# Substitutions in a minibinder against a transglycosylase SLT domain-containing protein

The target was a transglycosylase SLT domain-containing protein from Streptosporangiaceae.

Target sequence: MTGHAEENAEPSREGAAQAVHQSVRSTGNVHRGVWSTRAEPRARSRARTAKGRNKAIAFRLVSRRAWSQNQFQCLDSLWTRESNWNHRAQNRSSGAYGIPQALPGSKMSGSGGDWRSNPATQIHWGLRYIKSRYGSPCGAWGHFRSRNWY

Starting binder sequence: QDDDFDFDDDDDDDGNPDRYRRDQEALRRLMNARNTREQIRILRQLLRRGKLSKSMREFLRYALQDALEEAQ

Computed backbone of the complex, before any changes:
């Protein structure tokens, strides 16, 4: 483990800029408030399905590690802030990538060559990183809350 | 073009009046289950109430599927 994720202080949060880009365009004005009929229902549904599936993969893996209690909630908070569970999230400033915001993303190749597209590969890598560096998701989340990175 | 409008794709993260809090309470209940049978019971209860975010419901749906497969 290269301790890399500490540079991943992103995305969703500070990455307001990135959030993608949404920070600026969050006013989506975009007329977002009134745009409902133009929303792409299929795109929203796919995003929800992917996020739910990604979380379920992580939940299963956390359960197998005997990290019970609040550890998954801490992981959820952490990776929501990092990537909003989007396995294709990229911080364009730092290059951090994927659900755990690995930096560089290619470090996740140690868990599988399909790391760019396979959320399970990313989650396996991120949990190993968290265990190695912080012992637990709540350890990582506590560090993130104090430093804005993990 | 796709200018990041997917930012609200789950409708569950923005305003979040009490939705975030309910989502977190659901997770806490699920994490406190002592075994797979209890997980299934809790998952079914949470999915019936319907006051959770859409992405939380998708997560619970997949988690229920996994728990049912594990119970086989």
């Amino acid at each position: 483990m290269t301790g890399h994720a500490e540079e991943n202080a992103e995305p969703s949060r500070e990455g307001a800029a990135q959030a993608v880009h949404q920070s600026v365009r969050s006013t989506g004005n975009v007329h977002r408030g009134v745009w409902s009929t133009r929303a792409e229902p299929r795109a929203r549904s796919r995003a929800r399905t992917a996020k739910g599936r990604n979380k379920a993969i992580a939940f299963r893996l956390v359960s197998r590690r005997a990290w019970s209690q609040n550890q998954f909630q801490c992981l959820d908070s952490l990776w929501t802030r990092e990537s909003n569970w989007n396995h294709r999230a990229q911080n364009r400033s730092s290059g951090a990538y994927g659900i755990p915001q690995a930096l560089p993303g290619s470090k996740m190749s140690g868990s599988g060559g399909d790391w760019r597209s396979n959320p399970a590969t990313q989650i396996h890598w991120g949990l190993r990183y968290i265990k190695s560096r912080y012992g637990s998701p709540c350890g990582a989340w506590g560090h993130f809350r104090s430093r804005n990175w993990y | 073009q796709d200018d990041d409008f997917d930012f609200d794709d789950d409708d569950d993260d923005d305003g979040n009046p009490d939705r975030y809090r309910r989502d977190q309470e659901a997770l806490r209940r699920l994490m406190n289950a002592r075994n797979t049978r209890e997980q299934i019971r809790i998952l079914r209860q949470l999915l019936r109430r319907g006051k959770l975010s859409k992405s939380m419901r998708e997560f619970l749906r997949y988690a229920l599927q996994d728990a049912l497969e594990e119970a086989q």

All structures and binding effects described here were computed, and none was measured.

Variant 1. The starting binder, the first template, was changed from R to Q at position 28, L to W at position 30 and K to E at position 54. The calculation strongly disfavored this variant. In the template's first helix, L30 had rested against target F59 and R28 had grazed target Q73, while K54 in the third helix lay against the similarly charged target R48. The variant could not be placed reliably, leaving the cause unresolved, although tryptophan may have been too bulky for the leucine's space.

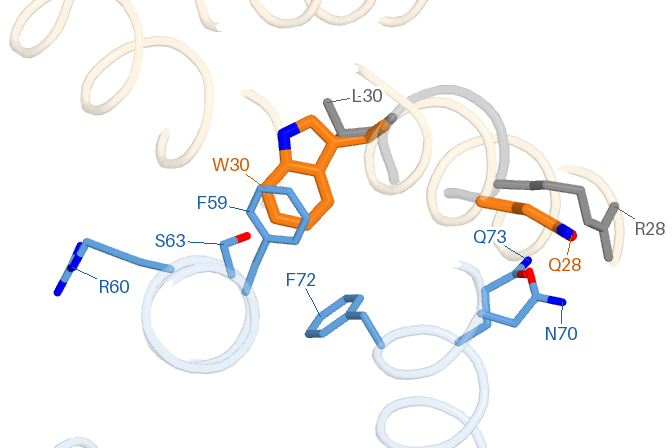
L to W at position 30 and R to Q at position 28, overlaid on the template's pose near target F59, F72 and Q73, with old side chains in gray, new ones in orange and target residues in blue. Throughout, dashed lines are the polar contacts of just the one model drawn; the discussion ignores those that don't recur across predictions.

Variant 2. Substituting D to Q at position 8, Q to F at position 39 and D to E at position 66 was predicted to be highly deleterious. The binder adopted another pose. Its D66, in the third helix, had formed a salt bridge with target R60, whereas the longer E66 paired with target R53 and lay against I57. In the second helix, binder F39 packed against target F59, which the glutamine had only brushed. Position 8 made no lasting contact in either form. These plausible new contacts did not explain the loss.

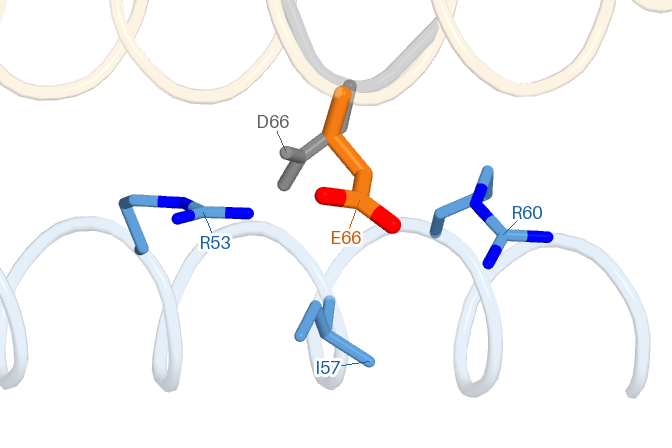
D to E at position 66 near target R53, I57 and R60, with the template overlaid on the new pose.

Variant 3. The combination of D to L at position 4, D to E at position 9 and Q to L at position 24 was predicted to be neutral. Binder Q24, in the first helix, had hydrogen-bonded to target Q73, which a leucine side chain cannot do. In the binder's loop, L4 stayed free of the target and E9 met target R44. As the pose shifted, target R60 exchanged its salt bridge to binder D66 for one to E70 and gained a hydrogen bond to Q39. The gains and losses may have canceled.

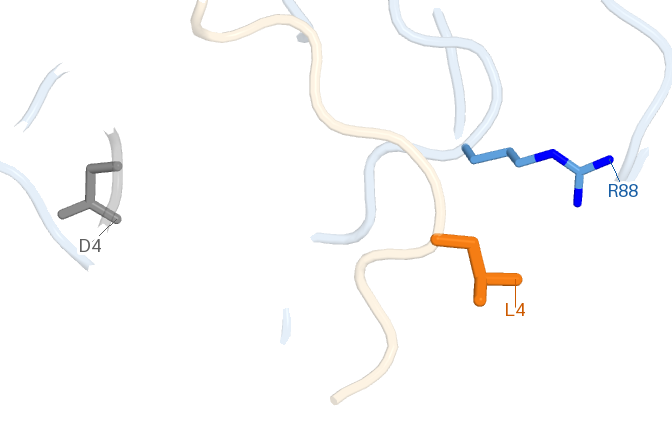
D to L at position 4 near target R88, with the template overlaid on the new pose.

Variant 4. With F to D at position 7, K to R at position 54 and Y to G at position 62, the binder was predicted to bind much worse. Its Y62, in the third helix, had covered target T49, G52 and R53, a surface that glycine scarcely reached in the altered pose. Binder R54 retained the like-charge pairing with target R48, and position 7 had no stable partner before or after. Glycine's tendency to destabilize helices may have contributed.

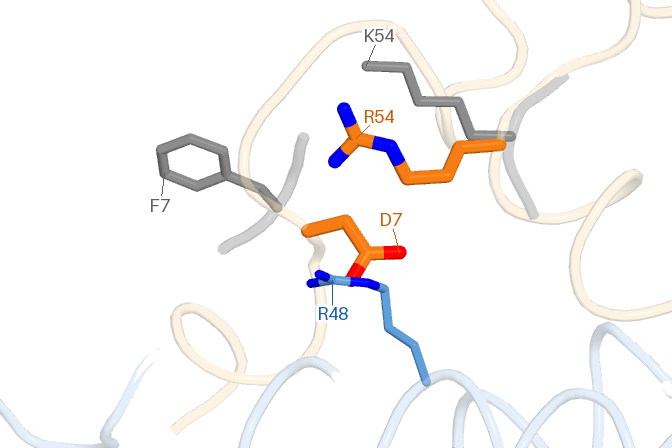
F to D at position 7 and K to R at position 54 near target R48, with the template overlaid on the new pose.

Variant 5. The substitutions D to A at position 18, M to F at position 31 and E to L at position 58 were favored by the calculation, and this variant became the template. Binder M31, in the first helix, had packed against target F59, Q69 and F72. The phenylalanine kept these partners and extended to V62 and S68, suggesting that a broad ring suited this partly aromatic patch. Binder L58 stayed against target R48 but left T49, and A18 made no persistent contact. A shift in pose also paired binder D8 with target R44 and moved binder L27 from target Q73 to Q69. No substitution could be credited alone.

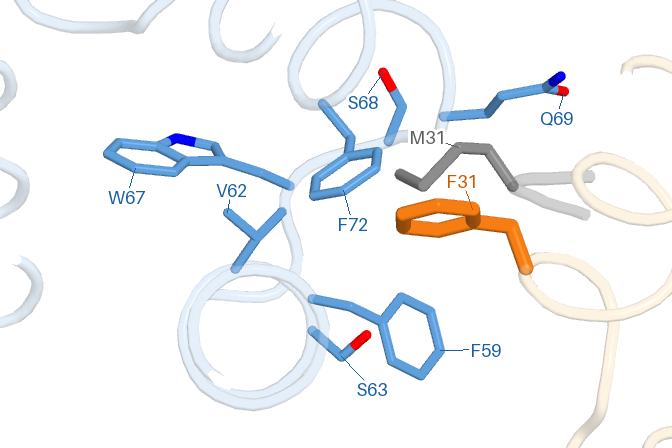
M to F at position 31 among target F59, V62, S68, Q69 and F72.

Variant 6. Changing D to E at position 11, Q to N at position 24 and F to N at position 31 was strongly disfavored by the calculation. No dependable pose emerged. In the template, D11 had formed a salt bridge with target R48 and Q24 had been only marginally engaged. The likeliest cause was the small, polar asparagine at position 31, which probably could not replace the ring against target F59 and F72.

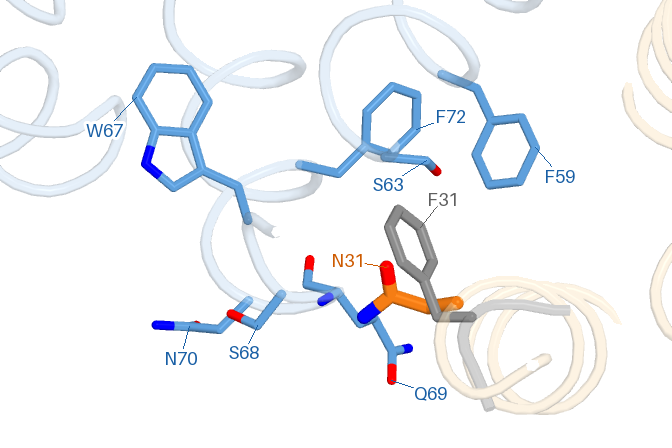
F to N at position 31, overlaid on the template's pose near target F59, Q69 and F72.

Variant 7. A binder carrying Q to E at position 24, R to K at position 28 and E to S at position 70 was predicted to bind worse. Its E24 remained peripheral and K28 settled against target Q69. However, the short, neutral S70 lost the salt bridge that the glutamate had made from the third helix to target R60. The shifted pose also separated binder D8 from target R44. Weaker charge pairing may have outweighed the added packing.

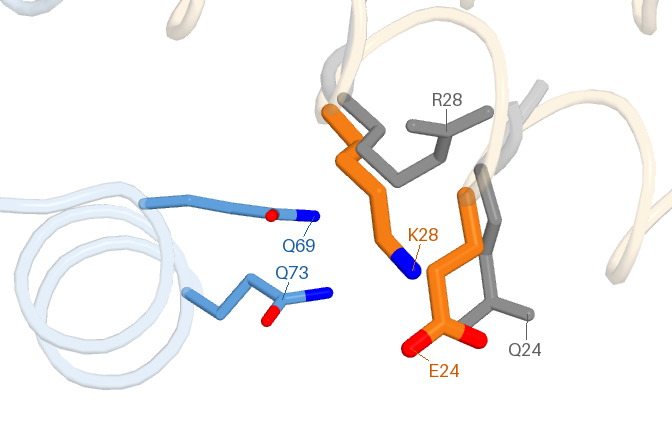
Q to E at position 24 and R to K at position 28 beside target Q69 and Q73.

Variant 8. The substitutions L to I at position 30, K to L at position 54 and A to M at position 63 were together predicted to be neutral. The binder took a different pose in which none of these residues held a steady contact. Its L30 had packed against target F59, K54 had adjoined target R48, and A63 had skimmed target A56 and F59. Relief of charge repulsion might have offset the lost packing, but the new pose made this uncertain.

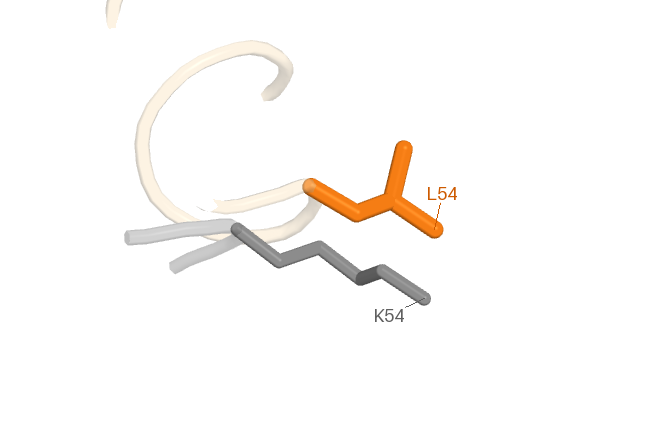
K to L at position 54, with the template overlaid on the new pose and no target residue near enough to be drawn.

Variant 9. Introducing L to I at position 43, S to D at position 55 and D to L at position 66 was predicted to be beneficial, and the template was updated with all three. In the third helix, binder D55 formed a salt bridge with target R48, which the serine had hardly touched. Binder L66 gave up the aspartate's salt bridge to target R53 and backbone hydrogen bond to R60, and instead packed against A56, I57 and R60. Binder I43 remained outside the interface. With the pose adjusted, binder Q39 met target F59 and hydrogen-bonded to R60, binder E70 added a salt bridge to target R64, and binder D8 left target R44. The gain plausibly came from matching an acid to an arginine and a leucine to a nonpolar patch.

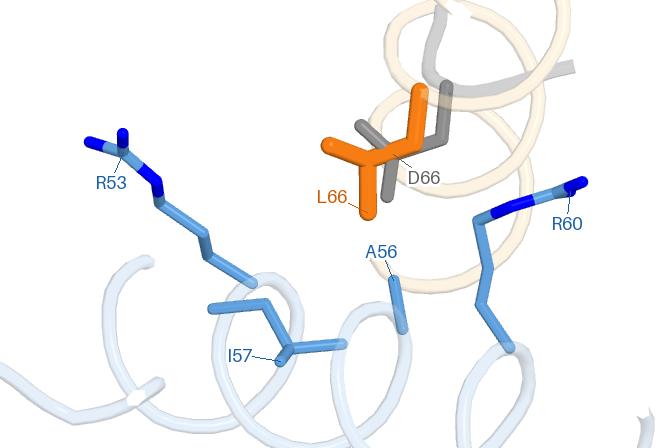
D to L at position 66 near target R53, A56, I57 and R60.

Variant 10. The calculation heavily disfavored Q to Y at position 39, L to Q at position 58 and F to H at position 59. It found no credible placement for the binder. In the template, the binder's F59 had lain against target K55, A56 and F59, and its L58 against target R48. Making both third-helix residues more polar may have weakened this packing, while tyrosine may not have reproduced the hydrogen bond from binder Q39 to target R60.

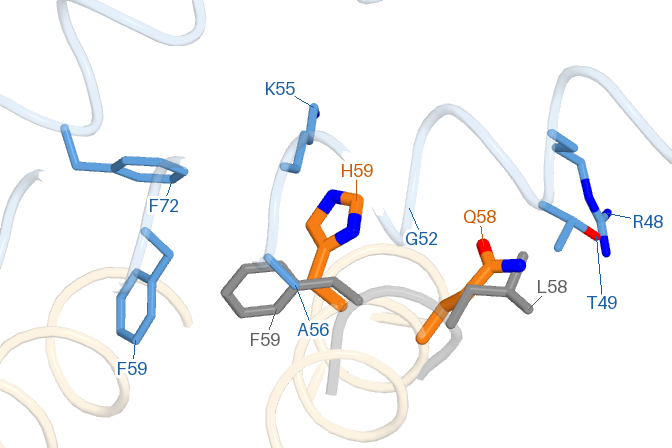
F to H at position 59 and L to Q at position 58 near target R48, K55, A56 and F59.

Variant 11. Substituting F to S at position 31, F to Y at position 59 and Y to W at position 62 was predicted to be severely deleterious. The pose was again indeterminate. Serine removed the ring that had spanned target F59, V62 and F72, tyrosine added a hydroxyl to the group facing target A56, and tryptophan enlarged the one over target T49 and R53. Any of these could have disrupted the fit.

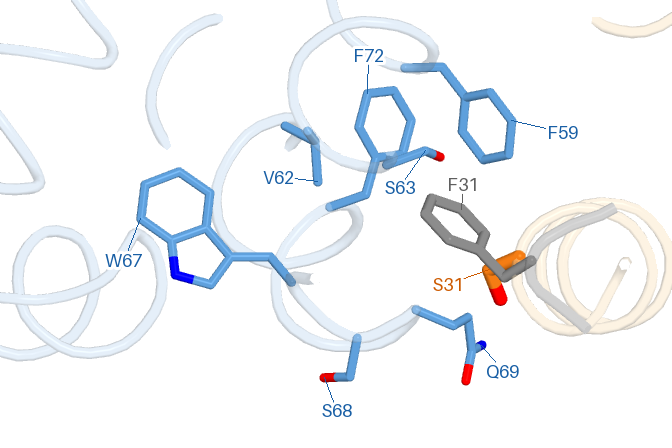
F to S at position 31 near target F59, V62, Q69 and F72.

Variant 12. With F to M at position 31, K to R at position 54 and L to F at position 66, predicted binding was about unchanged. Binder M31 packed against target Q69, F72 and Q73, while the binder's F59 gained contact with target F72 in the shifted pose. Binder F66 still covered target A56 and I57, and R54 behaved like the lysine. Positions 31 and 66 thus appeared to accept more than one large hydrophobic residue, which cautioned against attributing the gain in variant 5 to phenylalanine alone.

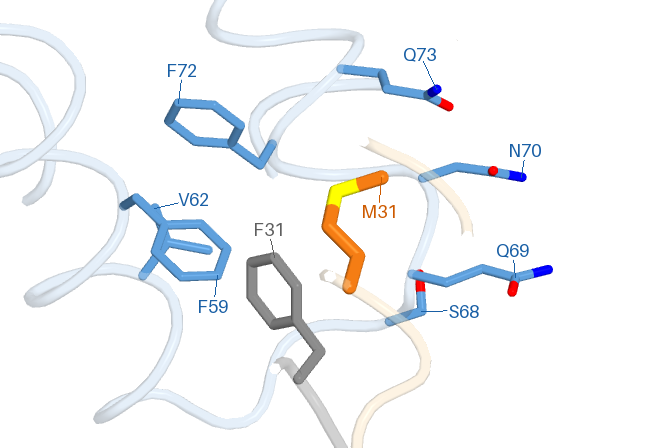
F to M at position 31 near target F59, Q69, F72 and Q73.

Variant 13. The set D to N at position 23, K to R at position 54 and Y to A at position 62 was predicted to be neutral. Binder A62 retained contact with target R53 but lost T49, and binder Q39 lost its hydrogen bond to target R60. Position 23 stayed clear of the target, and binder R54 stayed near target R48. The tyrosine ring therefore seemed dispensable in this template. Alanine favors helices far more than glycine does, which may account for the contrast with variant 4, although the other residues also differed.

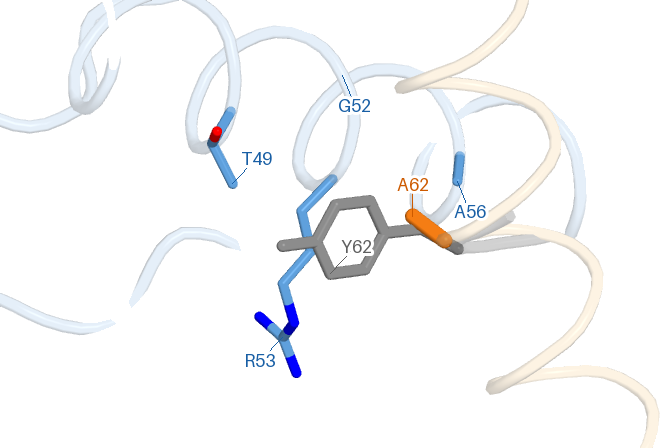
Y to A at position 62 near target T49, G52, R53 and A56.

Variant 14. The changes D to N at position 12, L to A at position 66 and E to Y at position 70 were disfavored by the calculation. Binder N12, in the loop, lost the aspartate's salt bridge to target R48, and binder A66 no longer reached target A56 or I57. Binder Y70 leaned on target R60 but could not replace the glutamate's salt bridges to R60 and R64. Reduced charge pairing and reduced packing could both have contributed.

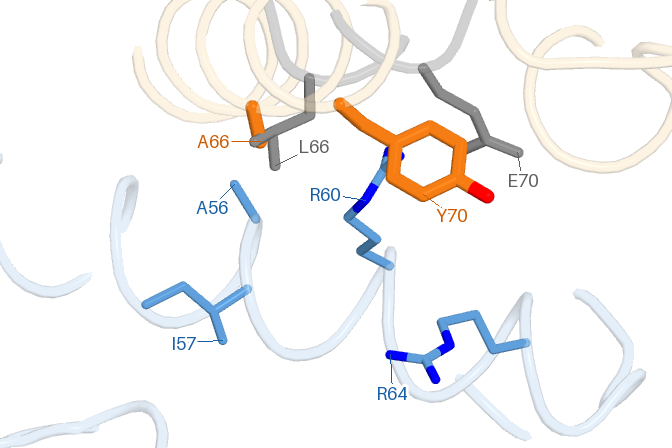
L to A at position 66 and E to Y at position 70 near target A56, I57, R60 and R64.

Variant 15. Combining D to A at position 12, K to E at position 54 and F to Y at position 59 gave a binder predicted to bind far worse. Its E54 replaced a like-charge pairing with a salt bridge to target R48, while A12 lost one to the same arginine. Binder Y59 kept the phenylalanine's partners, but the pose shifted, detaching binder Q39 from target F59 and R60 and binder L66 from target R60. The hydroxyl may have been poorly accommodated, and the new salt bridge was evidently no guarantee of a better prediction.

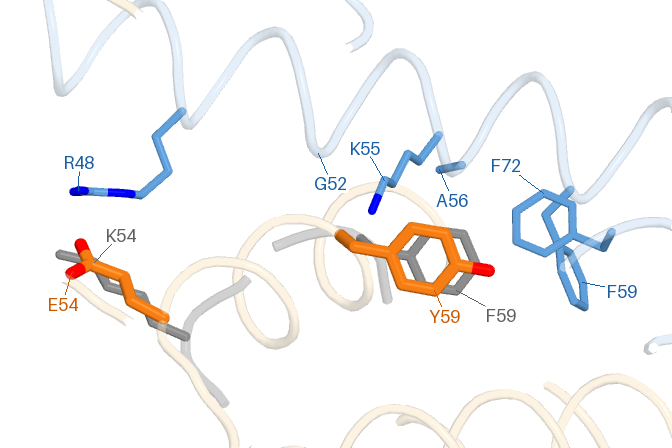
F to Y at position 59 and K to E at position 54 near target R48, K55, A56 and F59.

Variant 16. The substitutions R to L at position 28, F to S at position 31 and F to Y at position 59 were strongly disfavored by the calculation. No reliable complex was obtained. Binder R28 had only grazed target Q69, so the more probable cause was the pair shared with variant 11, which altered both rings lying against target F59.

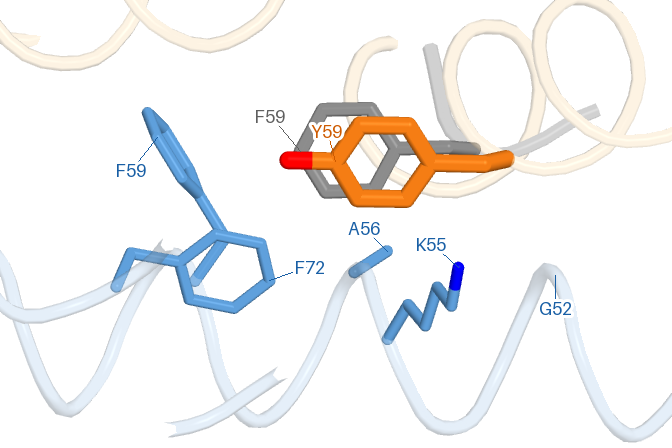
F to Y at position 59 near target K55, A56, F59 and F72.

Variant 17. Changing L to P at position 27, Q to L at position 39 and F to Q at position 59 was predicted to be highly deleterious. The binder had no well-defined pose. Proline could have distorted the first helix where L27 had met target Q69, and leucine could not donate or accept a side-chain hydrogen bond as binder Q39 had with target R60. Glutamine at position 59 also placed a polar group where a ring had covered target A56 and F59.

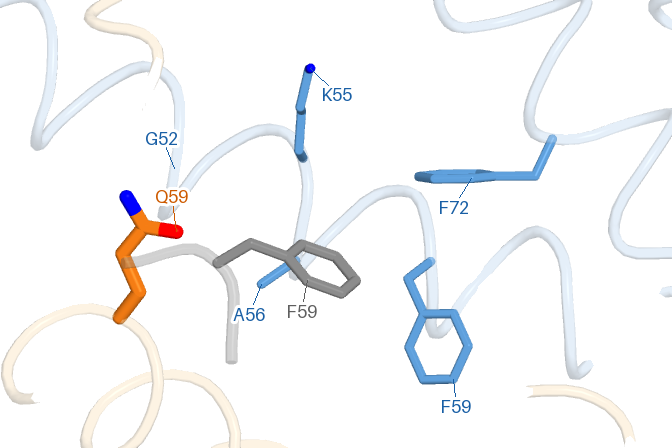
F to Q at position 59, overlaid on the template's pose near target K55, A56, F59 and F72.

The best design was variant 9, which also carried the substitutions of variant 5. It had a confidently modelled interface and was predicted to bind far better than the starting binder.

Final binder sequence: QDDDFDFDDDDDDDGNPARYRRDQEALRRLFNARNTREQIRIIRQLLRRGKLSKDMRLFLRYALQLALEEAQ

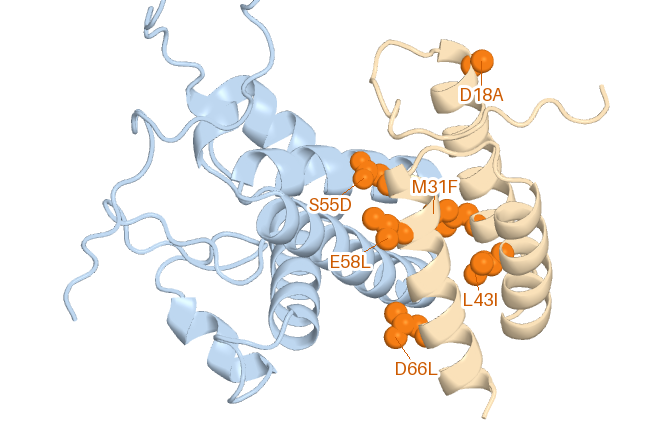
The final complex, with the target in pale blue, the binder in pale orange and side chains that differ from the start as orange spheres.

Overall, the predictions favored a hydrophobic center flanked by acidic residues. The center called for a large nonpolar side chain at binder position 31, either F or M, near target Q69 and F72. It also called for phenylalanine at binder position 59 against target K55, A56 and F59, and L or F at position 66 over target A56 and I57. At the flanks, the favored arrangement paired binder D12 and D55 with target R48, and binder E70 with target R60 and R64. Binder L27, L30, Q39 and L58 supplied supporting contacts, while position 62 tolerated alanine and position 54 tolerated arginine.

The predictions argued against small polar residues at binder position 31, any of the polar replacements tried at position 59, including tyrosine, and removal of the acid at position 12 or 70. Variants that replaced binder Q39 or put glycine or proline in a helix also fared poorly. Because substitutions were always made in groups, these preferences remained inferences.